Side-chain changes in a minibinder against a bacterial acyl-CoA thioesterase

The surface that the binder covered on this bacterial acyl-CoA thioesterase comprised the exposed edge of a beta sheet, an adjacent helix and a nearby loop. The 63-residue minibinder laid its third strand along the sheet edge, set its helix against the target's helix and reached the rest with a loop. All structures and changes in binding described here were predicted, and none was measured.

Target sequence: MKFYIQKRVYYHDTDCGGVVYYASYLKHLEEARSEYCVHKGIDLKQLSEKGIYFVVARIEVDYKSAANYWDILKITAEVKEVRRSSLIFEQQIYKEDKLLVSAKTYWVCVNKKFKPVSIPQEIRKKLQ

Starting binder sequence: GRTYTTRDSDGKVPLQIDITIEGDNRRVIITPIPDDDDDDGEPPFVTESQLYNIASKVLPLLN

Computed backbone of the complex, before any changes:
Amino acid sequence: MKFYIQKRVYYHDTDCGGVVYYASYLKHLEEARSEYCVHKGIDLKQLSEKGIYFVVARIEVDYKSAANYWDILKITAEVKEVRRSSLIFEQQIYKEDKLLVSAKTYWVCVNKKFKPVSIPQEIRKKLQ
Amino acid sequence: GRTYTTRDSDGKVPLQIDITIEGDNRRVIITPIPDDDDDDGEPPFVTESQLYNIASKVLPLLN
């Protein structure tokens, strides 16, 4: 089973007609990736205090159908591949059983100077 | 499909945004691109905050 979070859509996510902005989905996707890390015991805050961050090298999104004000969204997150300094998330956003958005996000582990570094072994073990 | 090139709010990170519309589906690919072709071996990237800020300016054009 894929990990997921649930979120209600509020007016700050939407245009004046209550339709979720395309860019708002990117925030929901990020929150789900962050909560995925929490679920796996990966402390992103602690990593940041050590000067280790995950940044975006690429994101692919298919916007299939819109969400509206007050909808409850299910946002999934799954790590599809782990390499030395990078990993790929695969994610979907549903309203009930309807697929609204599908996405693939390429994260790279970097230091404070935005240079790729190896994913720490402790973290790599938690992604297995 | 349409391709846009833009930069973050500070003008520091160029992005390529590829948009393909097929029926009701809108496929969007956002790729940070290199500023300097002499810098080998390192892919360009953006923070989550930079990604959102840039995308919020371009993605309304999908309508």
């Amino acid at each position: 089973m894929k990990f997921y979070i649930q979120k209600r859509v509020y007016y700050h996510d939407t245009d004046c007609g209550g339709v979720v902005y395309y860019a708002s989905y990117l925030k929901h996707l990020e929150e789900a990736r962050s909560e995925y890390c929490v679920h796996k015991g990966i402390d992103l805050k602690q990593l940041s205090e050590k000067g280790i961050y995950f940044v975006v090298a690429r994101i692919e999104v298919d916007y299939k159908s819109a969400a509206n004000y007050w909808d409850i969204l299910k946002i999934t997150a799954e790590v599809k591949e782990v390499r030395r300094s990078s990993l790929i998330f695969e994610q979907q956003i549903y309203k009930e059983d309807k697929l609204l958005v599908s996405a693939k996000t390429y994260w790279v582990c970097v230091n404070k100077k935005f240079k790729p570094v190896s994913i720490p072994q402790e973290i790599r073990k938690k992604l297995q | 499909g349409r391709t846009y090139t833009t930069r973050d709010s500070d003008g520091k990170v160029p992005l390529q945004i590829d948009i393909t519309i097929e029926g009701d589906n809108r496929r969007v690919i956002i790729t940070p691109i290199p500023d300097d072709d002499d810098d080998d071996g390192e892919p360009p990237f953006v923070t989550e905050s930079q990604l959102y800020n840039i995308a919020s300016k371009v993605l309304p054009l999908l309508n």

Each design was made by mutating the working design, meaning the best binder up to that point.

The first design combined Asn25 to Val in the third strand with Leu59 to Gln in the helix, and the predicted effect was neutral. Val25 exchanged a hydrogen bond to target Asp62 for contact with Lys64. Gln59 left target Ala23 but touched Tyr21 and hydrogen-bonded to the backbone of Tyr22, so gains may have offset losses. Neither mutation was kept.

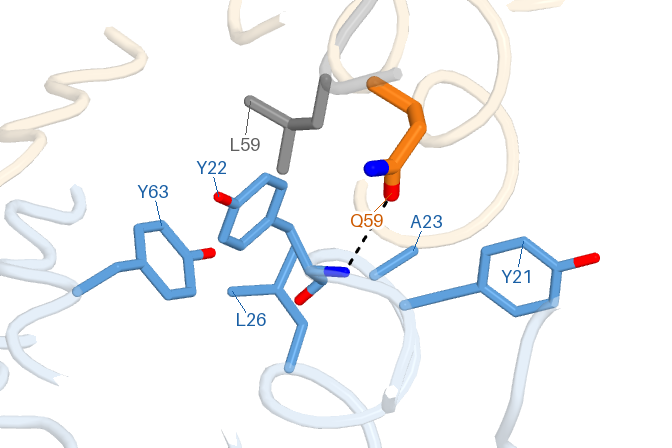
Leu59 to Gln, with the old side chain gray, the new one orange and target residues, including Tyr21, Tyr22 and Ala23, blue. The close-ups each come from a single predicted structure, whose polar contacts are dashed; the discussion ignores those that don't recur across predictions.

Pro32 to Glu in the third strand, with Leu62 to Ile near the C terminus, made binding less likely by the model. Glu32 formed a backbone hydrogen bond with target Ala57, where proline had rested, and Ile62 stayed against target Tyr22. Binder Ile29 and Phe45 lost target Arg58 and Phe114, respectively, which perhaps outweighed the new bond.

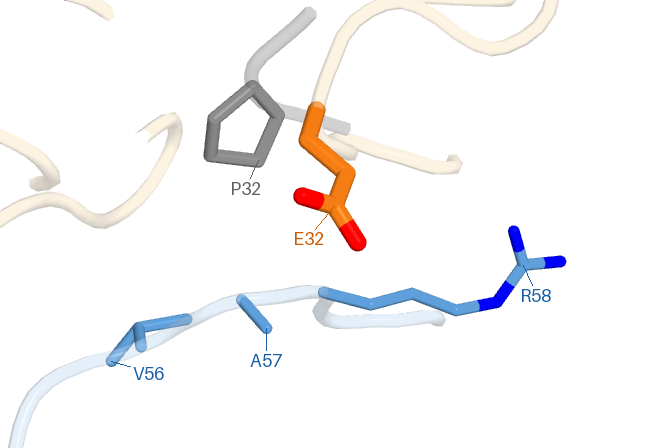
Pro32 to Glu beside target Val56, Ala57 and Arg58.

Asp40 to Ser in the loop came with Tyr52 to Phe and Pro60 to Ala in the helix, and the predicted effect was positive. Positions 40 and 60 had no lasting target contact, and Phe52 lay against target Ala23 and Lys27 as tyrosine had. Binder Leu59 newly reached target Leu26. Removing a proline may have steadied the helix, although no mutation was tested separately. All three entered the working design.

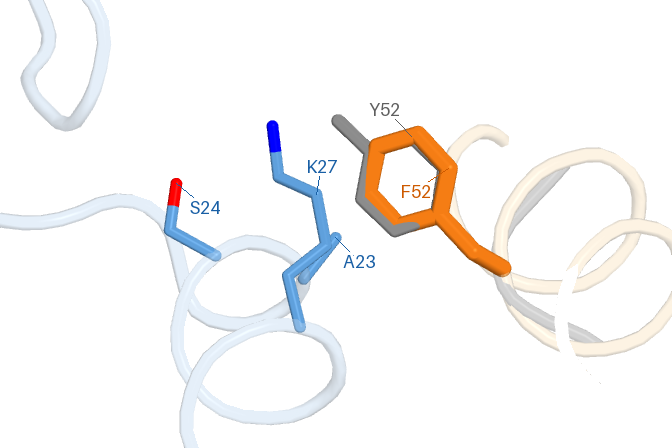
Tyr52 to Phe beside target Ala23, Ser24 and Lys27.

With Arg26 to Ile in the third strand, the binder was more likely to bind, by the model. Isoleucine gave up packing against target Tyr63 but retained the backbone hydrogen bond to it and the contact with Tyr22, which binder Asn63 now also touched. A branched, nonpolar side chain plausibly suited both the strand and its aromatic neighbor. The mutation was carried forward.

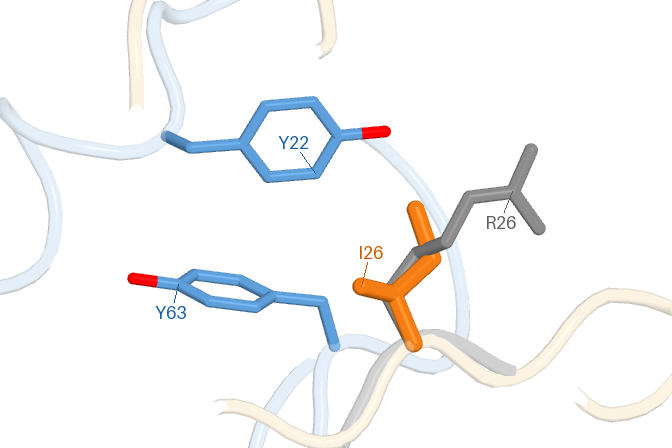
Arg26 to Ile with target Tyr22 and Tyr63.

Asn25 to Arg had a negative predicted effect. The hydrogen bond to target Asp62 gave way to a positive charge near target Lys64, and binder Arg27 no longer packed against Asp62. The lost bond and the repulsion may both have counted in this background.

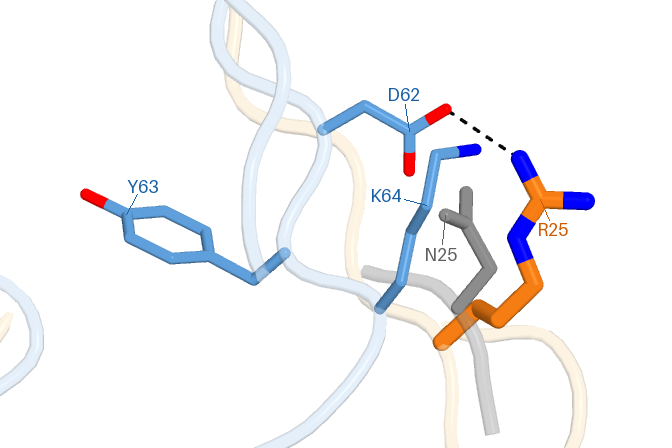
Asn25 to Arg near target Asp62 and Lys64.

Phe45 to Met in the loop, Phe52 to Met and Leu62 to Phe together left the design far less likely to bind, by the model. Met45 touched the same hydrophobic target patch, including Val55, Val110 and Pro116. Met52 shifted from target Ala23 to Leu26, and Phe62 remained on Tyr22. These largely preserved contacts did not explain so large a decline.

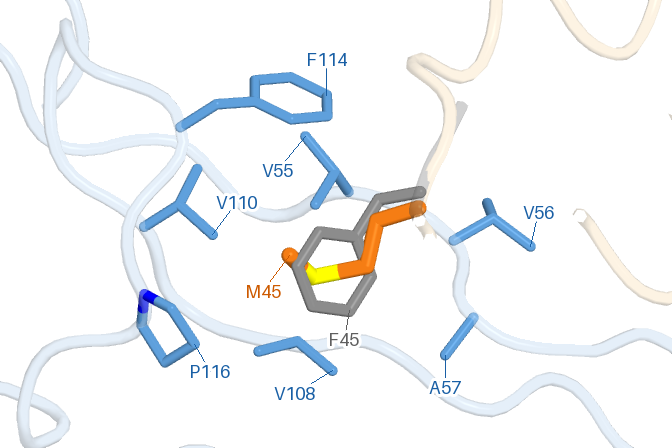
Phe45 to Met with target Val55, Ala57, Val108, Val110, Phe114 and Pro116.

The predicted effect of Arg27 to Lys in the third strand, with Glu48 to Met in the helix, was strongly negative. Lysine lost the salt bridge to target Asp62 and only grazed the sheet. Methionine lay against target Leu26, Glu30 and Val56, but could not replace the carboxylate's salt bridge to Arg33 or hydrogen bond to Trp107. The polar losses at either position could have been responsible.

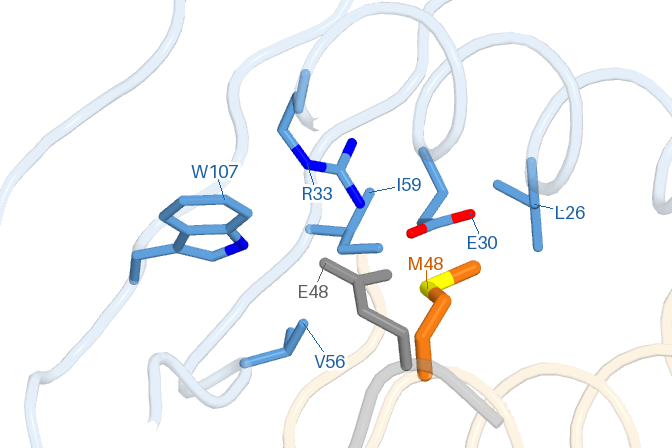
Glu48 to Met among target Leu26, Glu30, Arg33, Val56 and Trp107.

Pairing Glu48 to Met with Val46 to His in the loop also made binding far less likely by the model. The links to target Arg33 and Trp107 again disappeared. His46 touched target Phe114 but lacked valine's backbone hydrogen bond to Val56, and binder Glu42 lost its salt bridge to target Lys115, suggesting a displaced loop.

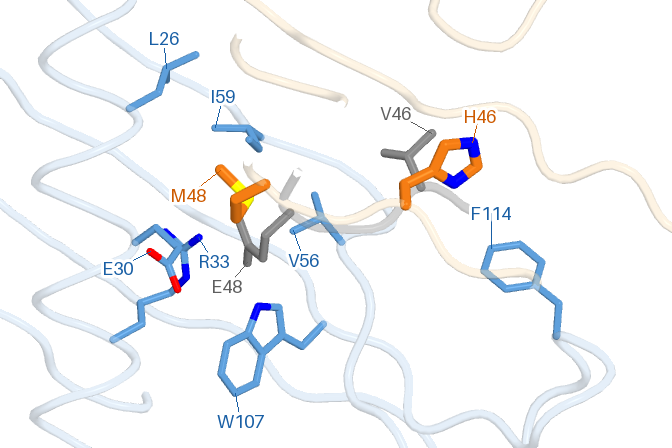
Glu48 to Met and Val46 to His with target Arg33, Val56, Trp107 and Phe114.

For Gln16 to Arg in the second strand, with Glu48 to Asp, the predicted effect was positive. Position 16 made no stable target contact before or after. Asp48 preserved the bonds to target Arg33 and Trp107 despite the nearby negative charge of Glu30, and binder Asn25 gained a hydrogen bond to target Lys64. The shorter acid may have held its partners with less flexibility, but its contribution was not isolated. Both mutations joined the working design.

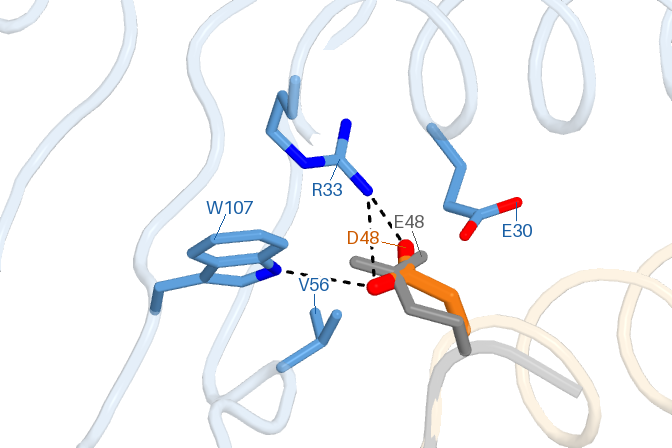
Glu48 to Asp beside target Glu30, Arg33 and Trp107.

A design carrying Arg27 to Asn and Ile30 to Lys, both in the third strand, was far less likely to bind, by the model. Arg27 had formed salt bridges with target Glu60 and Asp62, and Ile30 had met target Ile59 through packing and backbone pairing. The variant could not be placed reliably, so its contacts were unknown. Removing a matched charge and putting another into a nonpolar site were both plausible causes.

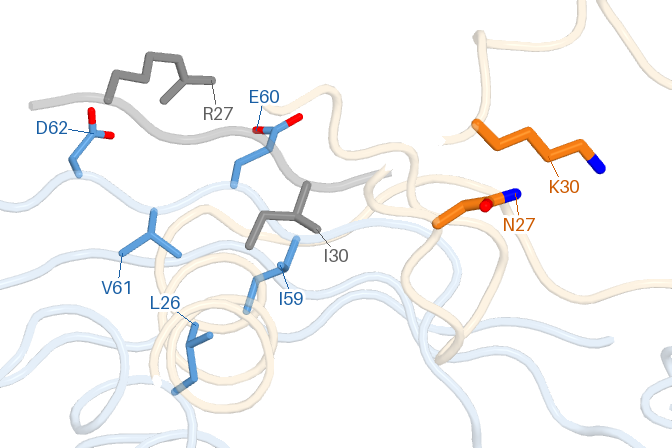
Arg27 to Asn and Ile30 to Lys, laid onto the earlier design's pose, with target Ile59, Glu60 and Asp62.

Asn25 to Arg returned alongside Ser49 to Ala in the helix, with no appreciable predicted effect. Arg25 lost the hydrogen bonds to target Asp62 and Lys64, but this time packed against Lys64, possibly offsetting the repulsion. Position 49 had no steady partner, and the working design stood.

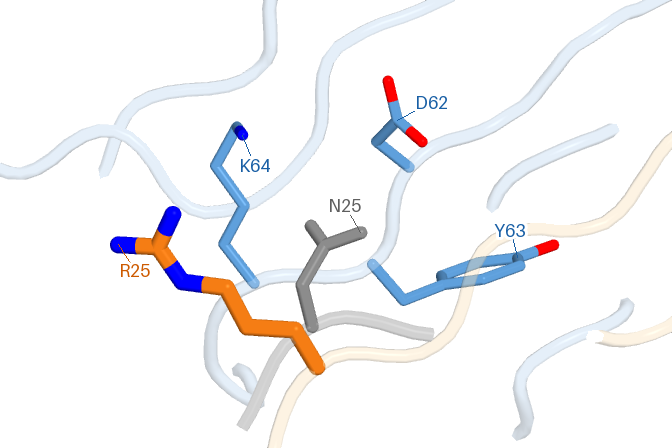
Asn25 to Arg with target Asp62, Tyr63 and Lys64.

Ser49 to Ala alone left binding about as likely as before, by the model. Neither side chain engaged the target consistently, and the mutation was not retained.

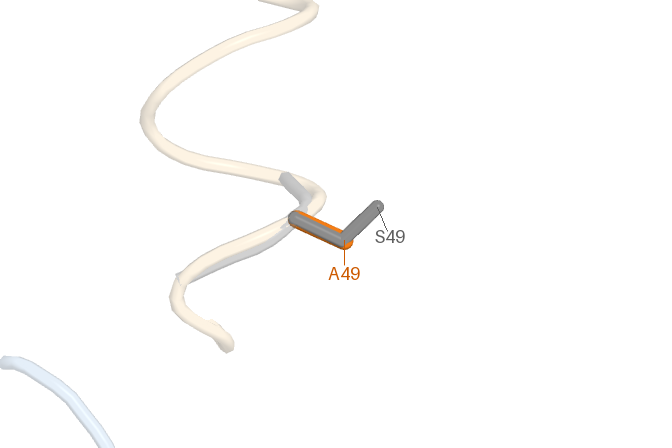
Ser49 to Ala, with no target residue close enough to draw.

Glu22 to Asp, in the binder's second strand, was neutral in its predicted effect. It conserved the charge at a position without lasting target contact and was likewise set aside.

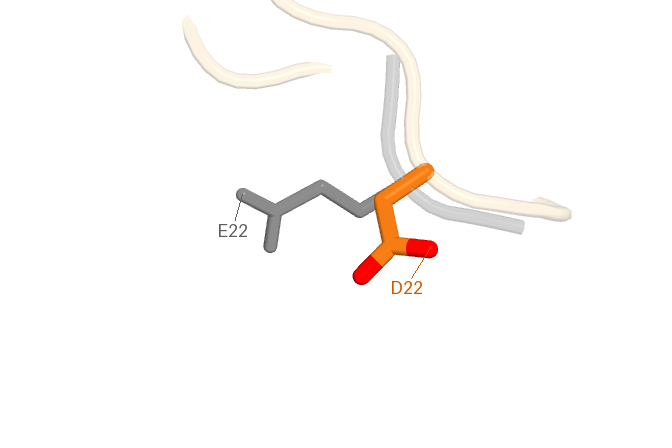
Glu22 to Asp, with no target residue near enough to show.

Together, Ile26 to Ala, Arg27 to Gln and Leu59 to Ile had a strongly negative predicted effect. Ala26 kept its backbone bond to target Tyr63 but no longer reached Tyr22. Gln27 lost the salt bridges, and binder Asn25 lost its hydrogen bonds. The new isoleucine at 59 retained target Tyr22 but not Ala23 or Leu26. The decline could not be assigned to any single mutation.

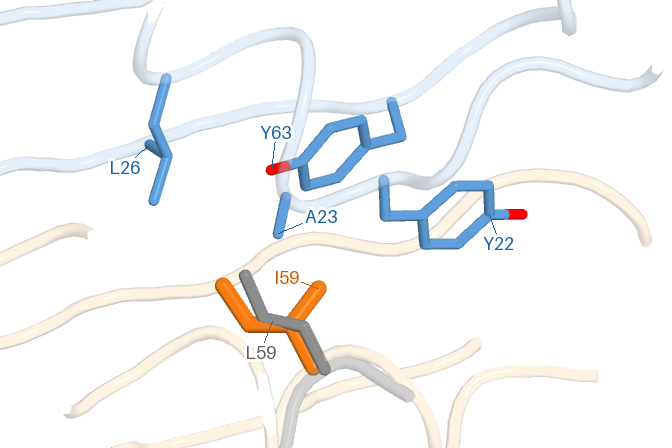
Leu59 to Ile beside target Tyr22, Ala23 and Leu26.

Leu59 to Gln on its own made the design far less likely to bind, by the model. Glutamine again hydrogen-bonded to the backbone of target Tyr22 but gave up Ala23 and Leu26, while binder Ile26 and Phe52 lost target Tyr22 and Ala23, respectively. The same mutation had been tolerated in the first design, alongside Asn25 to Val. It may have cost more here because leucine had since become part of a larger nonpolar cluster.

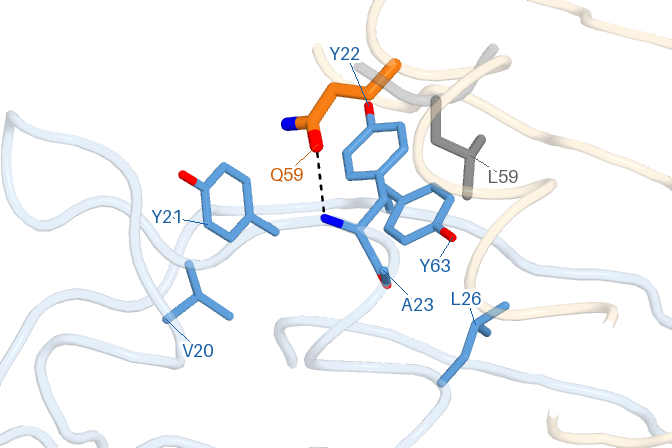
Leu59 to Gln with target Tyr22, Ala23 and Leu26.

The predicted effect of Asp48 to Phe was large and negative. The ring rested against target Leu26, Lys27 and Glu30, but the bonds to Arg33 and Trp107 were gone, and binder Ile30 lost its packing with target Ile59. As in the methionine designs, added nonpolar contact apparently could not substitute for the carboxylate.

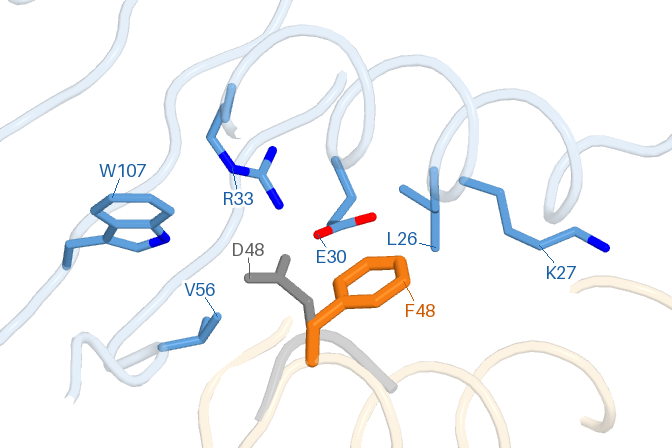
Asp48 to Phe among target Leu26, Lys27, Glu30, Arg33 and Trp107.

Arg27 to Lys, Val28 to Met and Asp48 to Met jointly made binding far less likely by the model. In the third strand, Met28 kept the backbone pairing with target Val61 and extended to Leu26. However, the lysine touched target Asp62 without forming a salt bridge, and Met48 lost Arg33 and Trp107. These polar losses probably outweighed the extra packing.

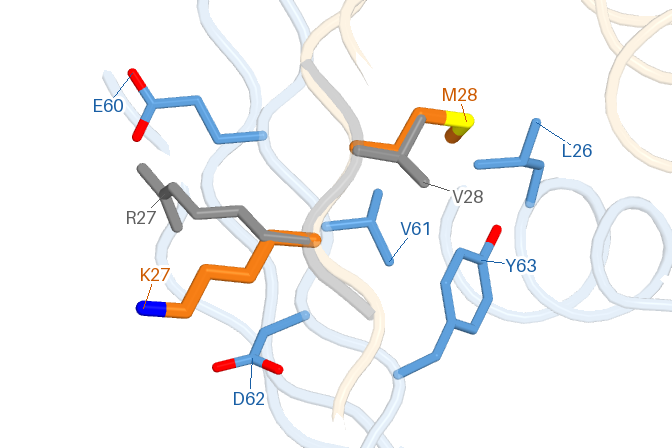
Val28 to Met and Arg27 to Lys with target Leu26, Glu60, Val61, Asp62 and Tyr63.

Reversing a charge with Arg27 to Glu had a negative predicted effect. Glutamate merely brushed target Val61 and Asp62, the salt bridges to Glu60 and Asp62 vanished, and binder Asn25 lost its hydrogen bonds. An acid presumably suited this acidic stretch poorly. The decline was smaller than in the combined designs that altered position 27, suggesting that their other mutations also mattered.

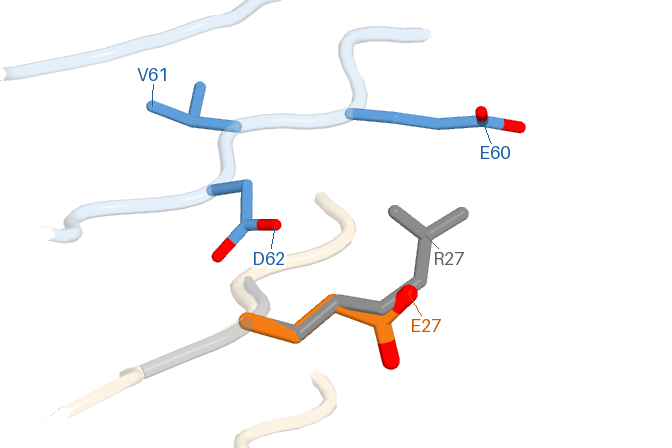
Arg27 to Glu beside target Glu60, Val61 and Asp62.

The best design overall was the ninth, which differed from the start by Gln16 to Arg, Arg26 to Ile, Asp40 to Ser, Glu48 to Asp, Tyr52 to Phe and Pro60 to Ala. By the model it was far more likely to bind than the starting binder, and its interface was predicted with confidence.

Final binder sequence: GRTYTTRDSDGKVPLRIDITIEGDNIRVIITPIPDDDDDSGEPPFVTDSQLFNIASKVLALLN

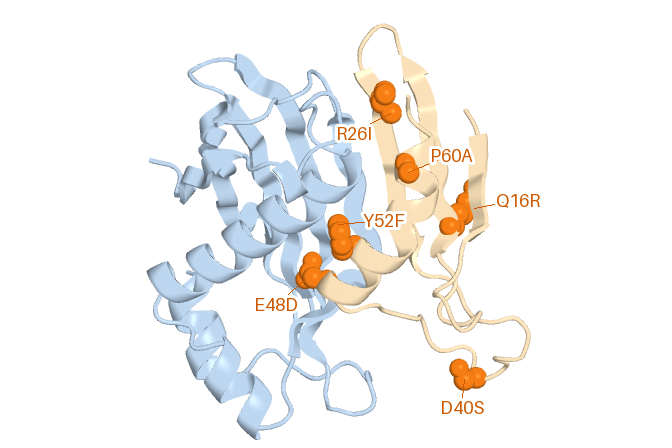
The whole final complex, with the target pale blue, the binder pale orange and side chains that differ from the start as orange spheres.

Taken together, the predictions favored a binder that paired its backbone with the target's sheet, through positions 26, 28, 30 and 46 facing target Tyr63, Val61, Ile59 and Val56. On that frame they favored matched charges: arginine at 27 for target Glu60 and Asp62, and a carboxylate at 48, aspartate in the best design, for target Arg33 and Trp107. Asparagine at 25 added hydrogen bonds but was sometimes replaceable.

Against the target's helix, the predictions favored nonpolar side chains, most clearly isoleucine at 26 and leucine at 59. The best design also had phenylalanine at 52 on that helix and at 45 on the patch around target Val55 and Val110, although neither was tested alone. The changes to avoid were a hydrophobic residue at 48, an acid at 27 and glutamine at 59 once its nonpolar surroundings had formed. Lysine at 30 and histidine at 46 were suspect from combined designs only, while conservative changes at binder positions 22 and 49 made no evident predicted difference.